The target is a viral A-type inclusion protein from Hymenobacteraceae, possibly a single domain of it: MVGLCACLGCDRGNTVKVEKAPEKTRIDLLKDEVMAKHDSAMAKYGELYIERKRLSQQADSVPESNAALKEKYGESILALIKADDAMMQWMRSYQAPDSLSEDAALQYLQKEKQEIEVIQQQIKTSLAKAKALNLPKK

The starting antibody Fv, with its heavy chain (HC) and light chain (LC) each numbered sequentially, is: VH: QVQLVQSGAEVKKPGASVKVSCKASGYSSTDFIMHWVRQAPGQGLEWIGKIETEDDETHFNQKFEDRATLTVDRSTSTVYMELSSLRSEDTAVYYCAKTEYVYLKYWGQGTTVTVSS VL: DIQMTQSPSSLSASVGDRVTITCRTSGNIRNFLAWYQQKPGKAPKLLIYNAFKLADAVPSRFSGSGSGTDYTLTISSLQPEDFATYYCQHVFVPPLTFGGGTKVEIK

Predicted structure:
């Protein structure tokens, strides 16, 4: 008795509440990348301070007659200080670009990502140099 | 918007291992830092370790270094913590936490691990 | 390893009181210190970072101060929702240890 609706169209009509997951903007993606790089660089930050203290203490024991070793200590300590300063200055100056146009925000974030990558390499390089330096056994 | 969802409660016998998962969502980079923290009943927070997913570098509290393993599946943004040679004093709630500016801003709901005979 | 000594371990105070919790470290952590609030059965919540900065949506009655090895969390006017356990943590060099916690009870 009930006629077939031929509901070839009956299921198509309406009806579906589709909750679309929020899409990440290009700005949001790049902000996440900058944050990931910041945190990766900062993971080694405390080591800069520890190595600087160690080298400073060891440098006090280098005889004045060994100018070459004194110079190596001074160069390594300076490299650690410069890496520390670069990281802290980046942290002080970085601001999420919430008030910039899309193009300006992307350019800013790309620049900041490049800067933090350079700082990360500077941290790694200065630490490697410091860790290779030790007093000779006498 | 970042969310961390952990696997469900575990009951284990002494000497067994447990593997807890922590899935991150709402964060688009596959590179992040995940920490693990535990809390025994009525006790304070205890840092277990962290994994940096960029290069799989790990750091542990020395107390756990020989028994804990941290791994990541980048395709699903899921970090795993495995603790082996379980003892009753390992009974605790285990938390994952993701950093923002190196501080533990986002926390999972916790996974209760009970170790008993 | 940097040791974190938190005091007091517990305190009881009335609504409206000023509450002060201290965290002392065995080495200089250069303000890489966080404070967390934890309510029973819940994960910790970040309250203060970088020793003095408020996390998102944290009421202004909370403040952090200190430097070097001595840090303080202050609640300027205690509210009923502030009963919880508070933890400090350093994020300077691994292991990234927590303080022992301070349980704040209202009344």
């Amino acid at each position: 008795m009930v006629g077939l609706c031929a509901c070839l169209g009956c299921d198509r009509g309406n009806t579906v509440k589709v909750e679309k997951a929020p899409e990440k903007t290009r700005i949001d993606l790049l902000k996440d990348e900058v944050m990931a790089k910041h945190d990766s660089a900062m993971a080694k930050y405390g080591e800069l301070y520890i190595e600087r203290k160690r080298l400073s203490q060891q440098a006090d024991s280098v005889p004045e007659s060994n100018a070459a070793l004194k110079e190596k200590y001074g160069e390594s300590i300076l490299a650690l200080i410069k890496a520390d300063d670069a990281m802290m200055q980046w942290m002080r100056s970085y601001q999420a670009p919430d008030s910039l146009s899309e193009d300006a925000a992307l350019q800013y974030l790309q620049k900041e990502k490049q800067e933090i990558e350079v700082i990360q390499q500077q941290i790694k390089t200065s630490l490697a140099k410091a860790k290779a330096l030790n007093l000779p056994k006498k | 918007q970042v969310q961390l969802v952990q696997s469900g409660a575990e009951v284990k016998k002494p000497g067994a291992s447990v593997k807890v998962s922590c899935k991150a969502s709402g964060y688009s980079s596959t590179d992040f830092i995940m920490h693990w923290v535990r809390q025994a009943p009525g006790q304070g927070l205890e840092w277990i370790g962290k994994i940096e997913t960029e290069d799989d570098e790990t750091h542990f509290n020395q107390k756990f270094e020989d028994r804990a393993t941290l791994t990541v599946d980048r395709s699903t943004s899921t970090v795993y913590m495995e603790l082996s040679s379980l003892r009753s004093e390992d009974t605790a709630v285990y938390y994952c936490a993701k950093t923002e500016y190196v501080y533990l801003k986002y926390w999972g709901q916790g996974t209760t691990v009970t170790v008993s005979s | 390893d940097i040791q974190m000594t938190q005091s007091p371990s517990s305190l009881s105070a009335s609504v409206g009181d000023r509450v002060t919790i201290t965290c002392r470290t065995s080495g200089n952590i250069r303000n890489f210190l966080a404070w967390y609030q934890q309510k029973p059965g819940k994960a910790p919540k970040l309250l203060i970072y970088n020793a003095f900065k408020l996390a998102d949506a944290v009421p202004s009655r909370f403040s952090g101060s200190g430097s070097g090895t001595d840090y303080t969390l202050t609640i300027s006017s205690l509210q009923p929702e502030d009963f919880a356990t508070y933890y400090c943590q350093h994020v300077f060099v691994p292991p990234l240890t927590f303080g022992g916690g301070t349980k704040v009870e209202i009344k």

All structures and binding outcomes here are computed predictions, and none has been measured.

The first trial makes HC Ser29Leu + LC Val93Glu, and predicted affinity decreases sharply. HC Ser29 only grazes the target's Asp32 and Ala36, while LC Val93 rests against its Gly46. The variant has no reliable pose, and we cannot apportion the damage between the edits. The starting design remains the incumbent, our best so far.

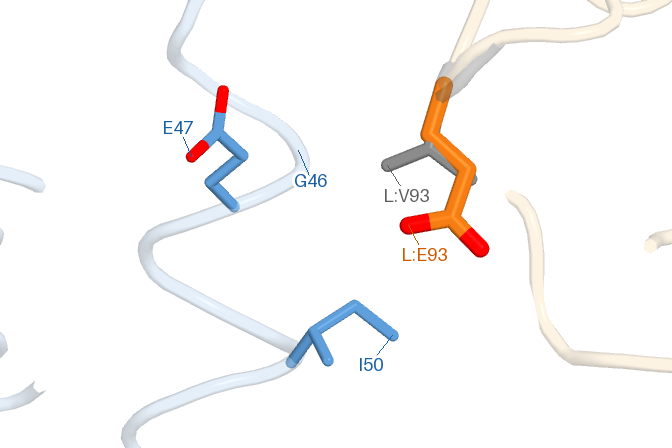
LC Val93Glu, laid onto the earlier pose near target Gly46, Glu47 and Ile50, with the old side chain gray, the new one orange and the target blue. Dashes in these pictures mark polar contacts in a single prediction; a bond that most other predictions lack is treated as absent in the text.

Next is HC Thr99Glu, which is predicted to weaken binding. In HC CDR3, the threonine hydrogen-bonds to the target's Asp39. Glutamate gives up that bond and puts one negative charge beside another, a plausible cost in this design. We keep threonine.

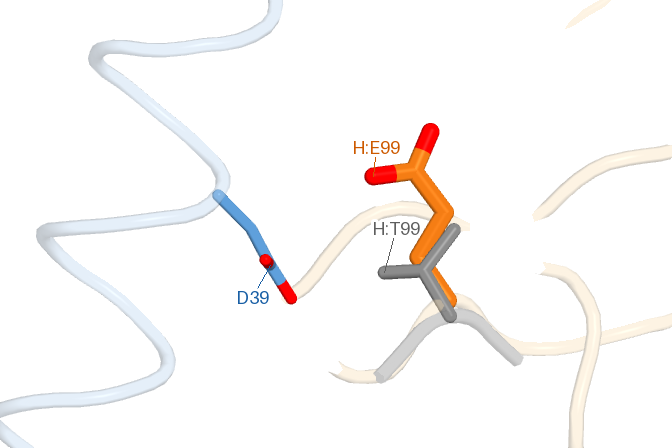
HC Thr99Glu beside target Asp39.

With HC Ser28Asp, predicted binding is about the same. This CDR1 serine lies against the target's Leu29 and hydrogen-bonds to its Asp32 through both backbone and side chain. Aspartate loses those bonds, but keeps Leu29 and adds contact with the target's Lys24. The changes may offset each other, and the incumbent stands.

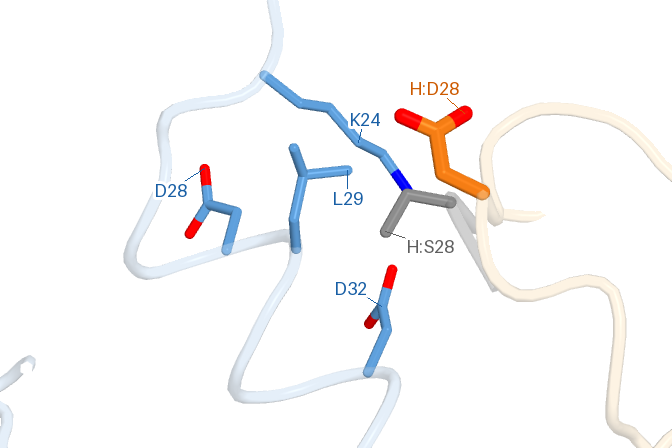
HC Ser28Asp with target Lys24, Asp28, Leu29 and Asp32.

LC Phe92Trp also comes out level in the prediction. Either ring, in LC CDR3, covers the target's Tyr45, Gly46 and Tyr49, although the pose shifts with tryptophan. The patch seems to accept a larger aromatic without rewarding it, so phenylalanine stays.

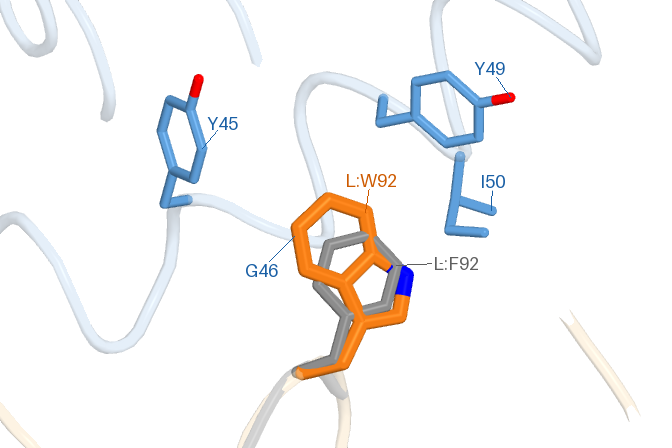
LC Phe92Trp with target Tyr45, Gly46, Tyr49 and Ile50, the old binder laid onto the new pose.

Back in HC CDR1, Asp31Asn makes little difference to predicted affinity. Both side chains just brush the target's Ala36, so the charge apparently matters little here. The edit is dropped.

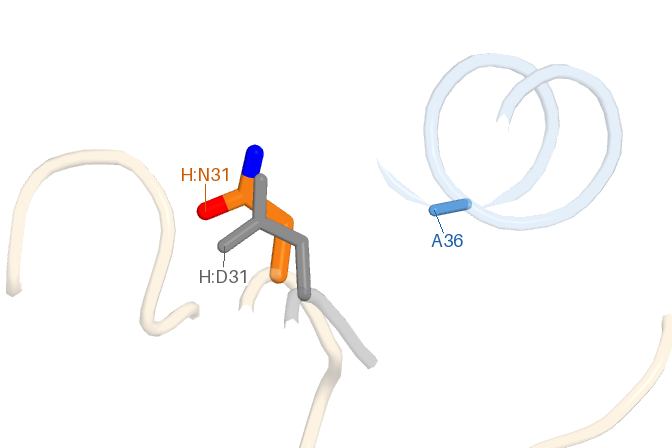
HC Asp31Asn near target Ala36.

LC Val93Ser is far less likely to bind, by the model. Valine's contact with the target's Gly46 gives way to a complex that cannot be placed with confidence. Glycine leaves a helix surface exposed, and a branched nonpolar side chain may cover it as small, polar serine cannot. That reading also fits the earlier variant carrying glutamate here. Valine is retained.

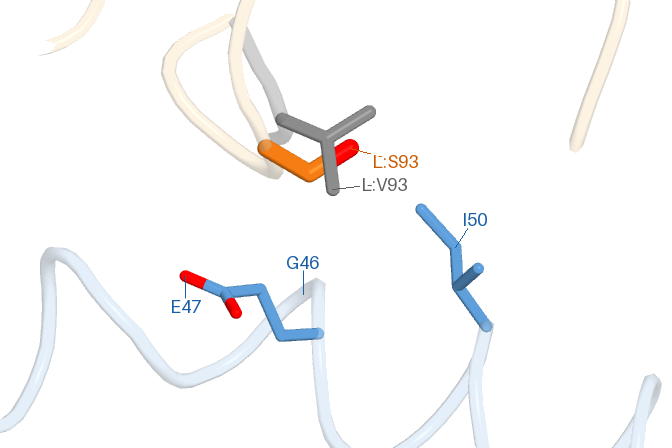
LC Val93Ser near target Gly46, Glu47 and Ile50.

HC Asp31Tyr leaves predicted binding essentially unchanged. The ring reaches the target's Lys37 as well as Ala36, but only skims them. The extra bulk seems to find nothing to settle into, and the incumbent holds.

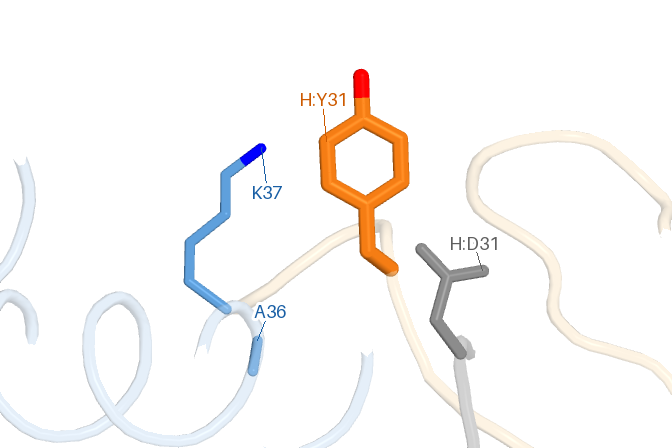
HC Asp31Tyr near target Ala36 and Lys37.

Now take LC Arg30Gln, which is predicted to strengthen binding. The CDR1 arginine makes a hydrogen bond to the target's Tyr45 and a salt bridge to its Asp84. Glutamine surrenders both and lies against the target's Tyr49, while elsewhere HC Asp55 gains a salt bridge to target Lys124. Perhaps the shorter, neutral side chain lets the whole antibody seat better. This becomes the incumbent.

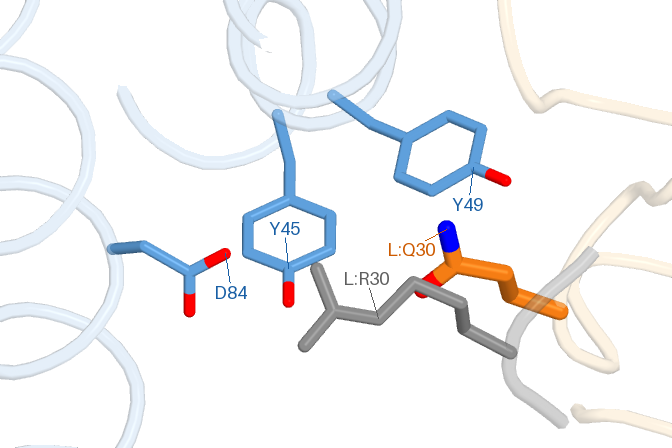
LC Arg30Gln with target Tyr45, Tyr49 and Asp84.

On that background, HC Tyr101Phe comes out behind in the prediction. The CDR3 tyrosine sits against the target's Met35 and His38, with its backbone hydrogen-bonded to Asp39. Phenylalanine keeps all this and adds the target's Trp90 and Tyr94, so the contacts do not explain the decline. The edit is set aside.

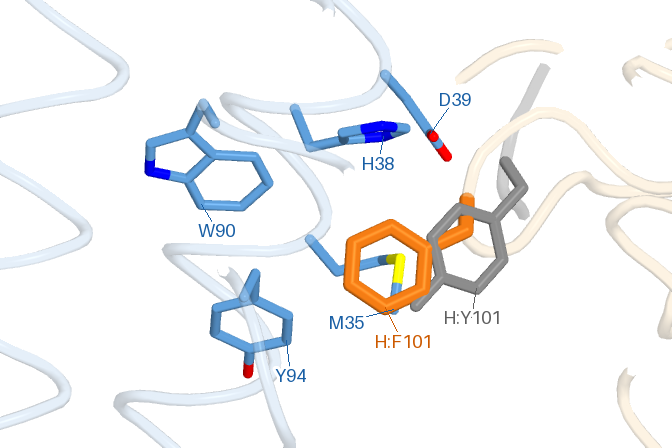
HC Tyr101Phe with target Met35, His38, Asp39, Trp90 and Tyr94.

At the same position, HC Tyr101Trp is predicted to boost binding. Tryptophan preserves tyrosine's contacts and also reaches the target's Trp90 and Tyr94, though the bridge from HC Asp55 to target Lys124 disappears. Phenylalanine reached the same residues, so touching them is not enough. The broader indole may fill the site better, or its polar NH may suit surroundings that also accepted tyrosine's hydroxyl. The incumbent now carries this edit along with LC Arg30Gln.

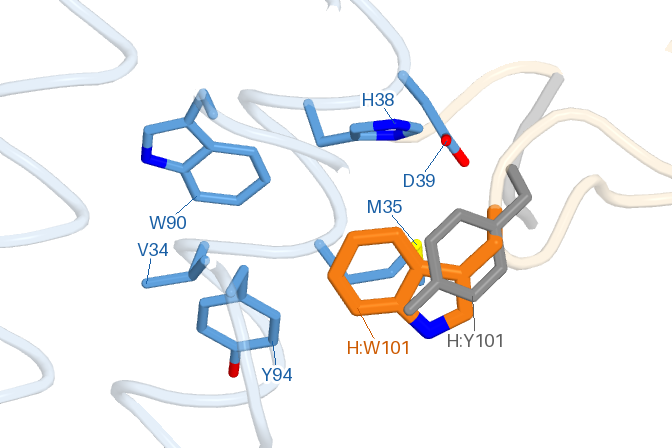
HC Tyr101Trp with target Val34, Met35, His38, Asp39, Trp90 and Tyr94.

HC Thr99Glu returns on this incumbent, and predicted affinity hardly moves. Once more a hydrogen bond to the target's Asp39 is replaced by a nearby like charge. The contacts do not tell us why this cost something before and little now. With nothing gained, threonine stays.

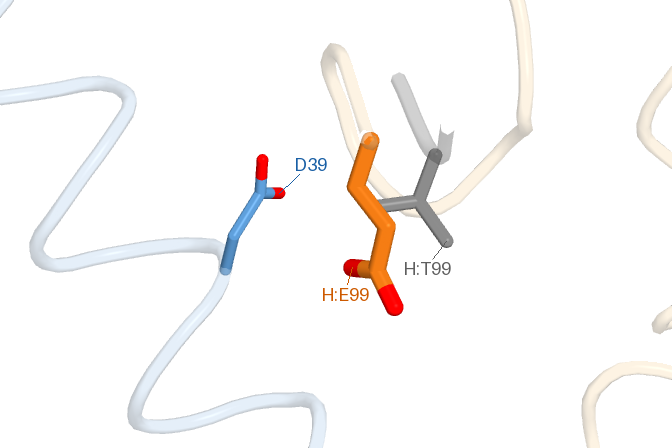
HC Thr99Glu next to target Asp39.

HC Trp101Met is predicted to diminish binding greatly. Methionine still touches the target's Met35 and His38, but loses Trp90, Tyr94 and the backbone hydrogen bond to Asp39. A flexible nonpolar chain probably cannot span the site and steady the loop as a broad ring does. We keep tryptophan.

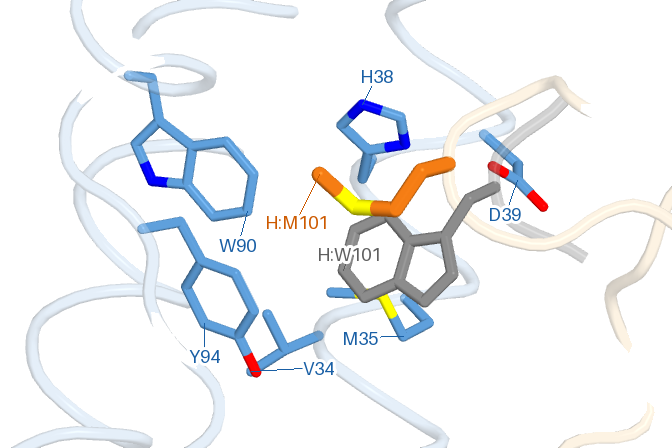
HC Trp101Met with target Val34, Met35, His38, Asp39, Trp90 and Tyr94.

The pair LC Phe32Asp + LC Phe92His falls far behind in the prediction. LC Phe32, in CDR1, covers the target's Met42 and Tyr45, and LC Phe92 covers its Tyr45, Gly46 and Tyr49. With both replaced, no dependable pose emerges. Charged and polar groups likely suit this hydrophobic patch poorly, though neither edit can be blamed alone. Both are discarded.

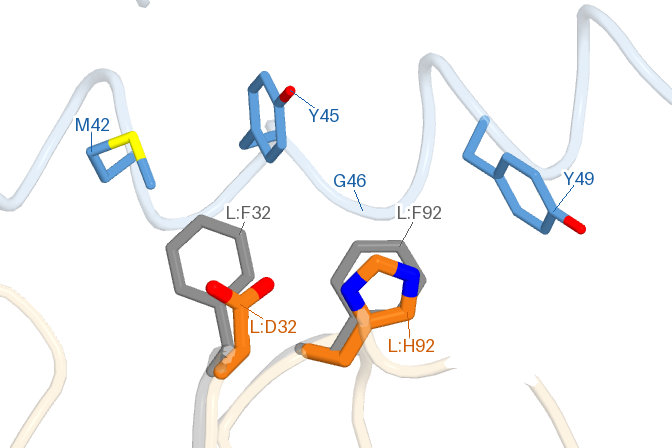
LC Phe32Asp + LC Phe92His, laid onto the earlier pose with target Met42, Tyr45, Gly46 and Tyr49.

For HC Asp31Ile, the prediction is a tie. Isoleucine turns a glancing touch on the target's Ala36 into real packing, yet that small surface seems to offer little. As with asparagine and tyrosine, we keep the aspartate.

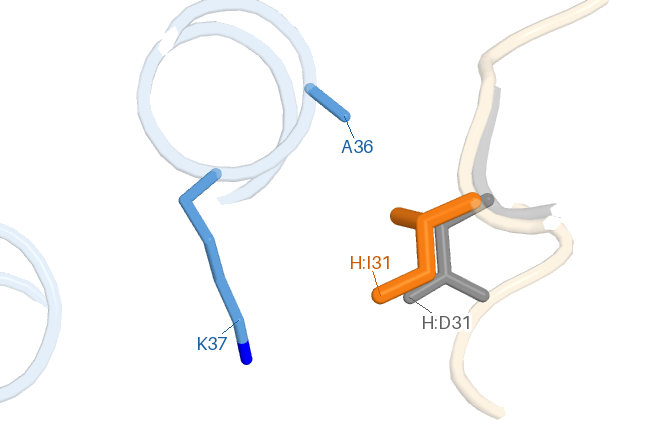
HC Asp31Ile near target Ala36 and Lys37.

HC Glu100Lys reverses a charge in CDR3, and predicted binding holds steady. Both residues lean on the target's Met35, presumably through the nonpolar parts of their side chains, which would make the charge at the tip unimportant. The incumbent is unchanged.

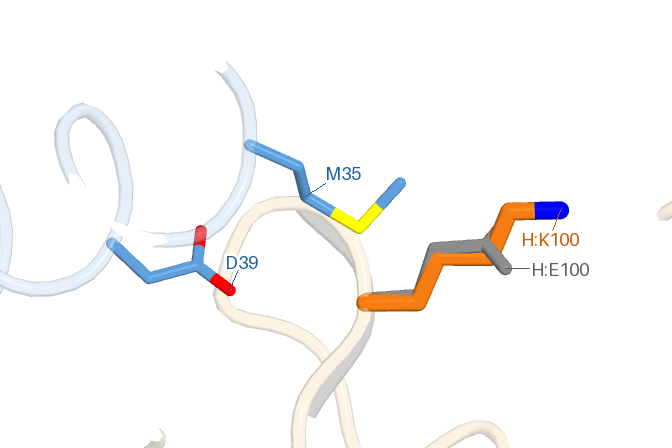
HC Glu100Lys with target Met35 and Asp39.

With HC Gly26Tyr + HC Asp55Glu, predicted affinity increases. In CDR1, glycine's backbone hydrogen bond to the target's Lys24 gives way to a faint touch from tyrosine. In CDR2, aspartate has no steady contact, whereas the longer glutamate forms a salt bridge to the target's Lys124. That extra reach is a tempting explanation, but neither edit is tested alone. Both enter the incumbent.

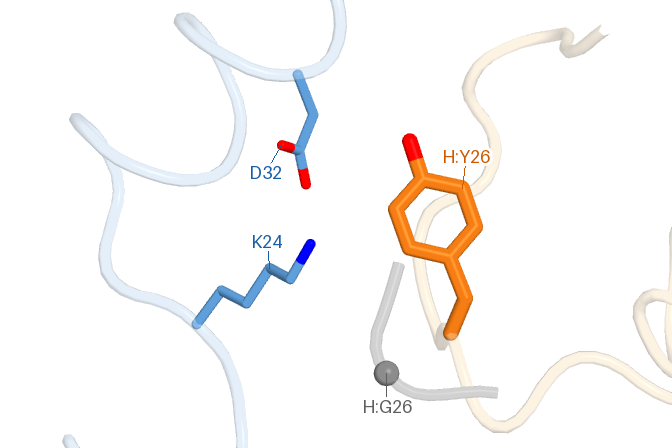
HC Gly26Tyr with target Lys24 and Asp32.

HC Thr99Glu + LC Lys53Asn finishes about even with the incumbent in the prediction. Glutamate again trades a hydrogen bond for a like charge by the target's Asp39, and LC position 53, in CDR2, has no steady contact with either side chain. Elsewhere, HC Trp101 picks up target Met91, while HC Glu54 loses its hydrogen bond to target Ser40. These shifts may cancel, and neither edit is kept.

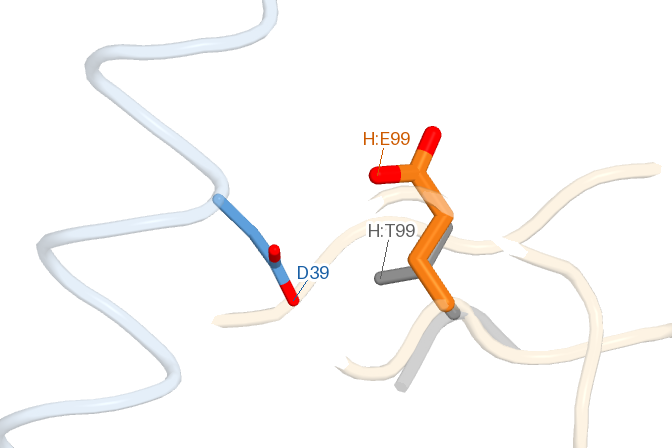
HC Thr99Glu alongside target Asp39.

The best design overall carries HC Gly26Tyr + HC Asp55Glu + HC Tyr101Trp + LC Arg30Gln. It has a confidently modelled interface and is far more likely to bind than the start, by the model.

Its sequence is: VH: QVQLVQSGAEVKKPGASVKVSCKASYYSSTDFIMHWVRQAPGQGLEWIGKIETEEDETHFNQKFEDRATLTVDRSTSTVYMELSSLRSEDTAVYYCAKTEWVYLKYWGQGTTVTVSS VL: DIQMTQSPSSLSASVGDRVTITCRTSGNIQNFLAWYQQKPGKAPKLLIYNAFKLADAVPSRFSGSGSGTDYTLTISSLQPEDFATYYCQHVFVPPLTFGGGTKVEIK

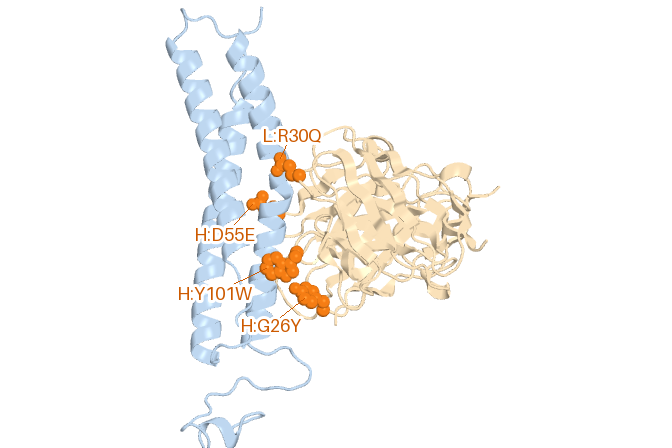
The final complex, with the target pale blue, the binder pale orange and the side chains that differ from the start as orange spheres.

So what does this target want? The predictions favor a broad aromatic at HC 101, with tryptophan the best tried, spanning the target's Met35, His38, Trp90 and Tyr94. They favor nonpolar cover for its Met42, Tyr45, Gly46 and Tyr49, supplied by LC Phe32, phenylalanine or tryptophan at LC 92, and LC Val93. Nearby, glutamine is preferred to arginine at LC 30.

In the modelled complex, the target's Asp39 takes hydrogen bonds from HC Thr99 and the backbones of HC Trp101 and Val102. Acidic side chains in HC CDR2 meet the target's lysines: HC Glu52 and Glu57 pair with Lys44, HC Glu54 with Lys37, and HC Glu55 with Lys124. Of these, only position 55 was varied, and only together with HC Gly26Tyr.

The predictions argue against phenylalanine or especially methionine at HC 101, and against polar replacements for LC Val93 or for the LC phenylalanines together. Glutamate at HC 99 is at best neutral, and the edits tried at HC 28, 31 and 100 offer no predicted gain.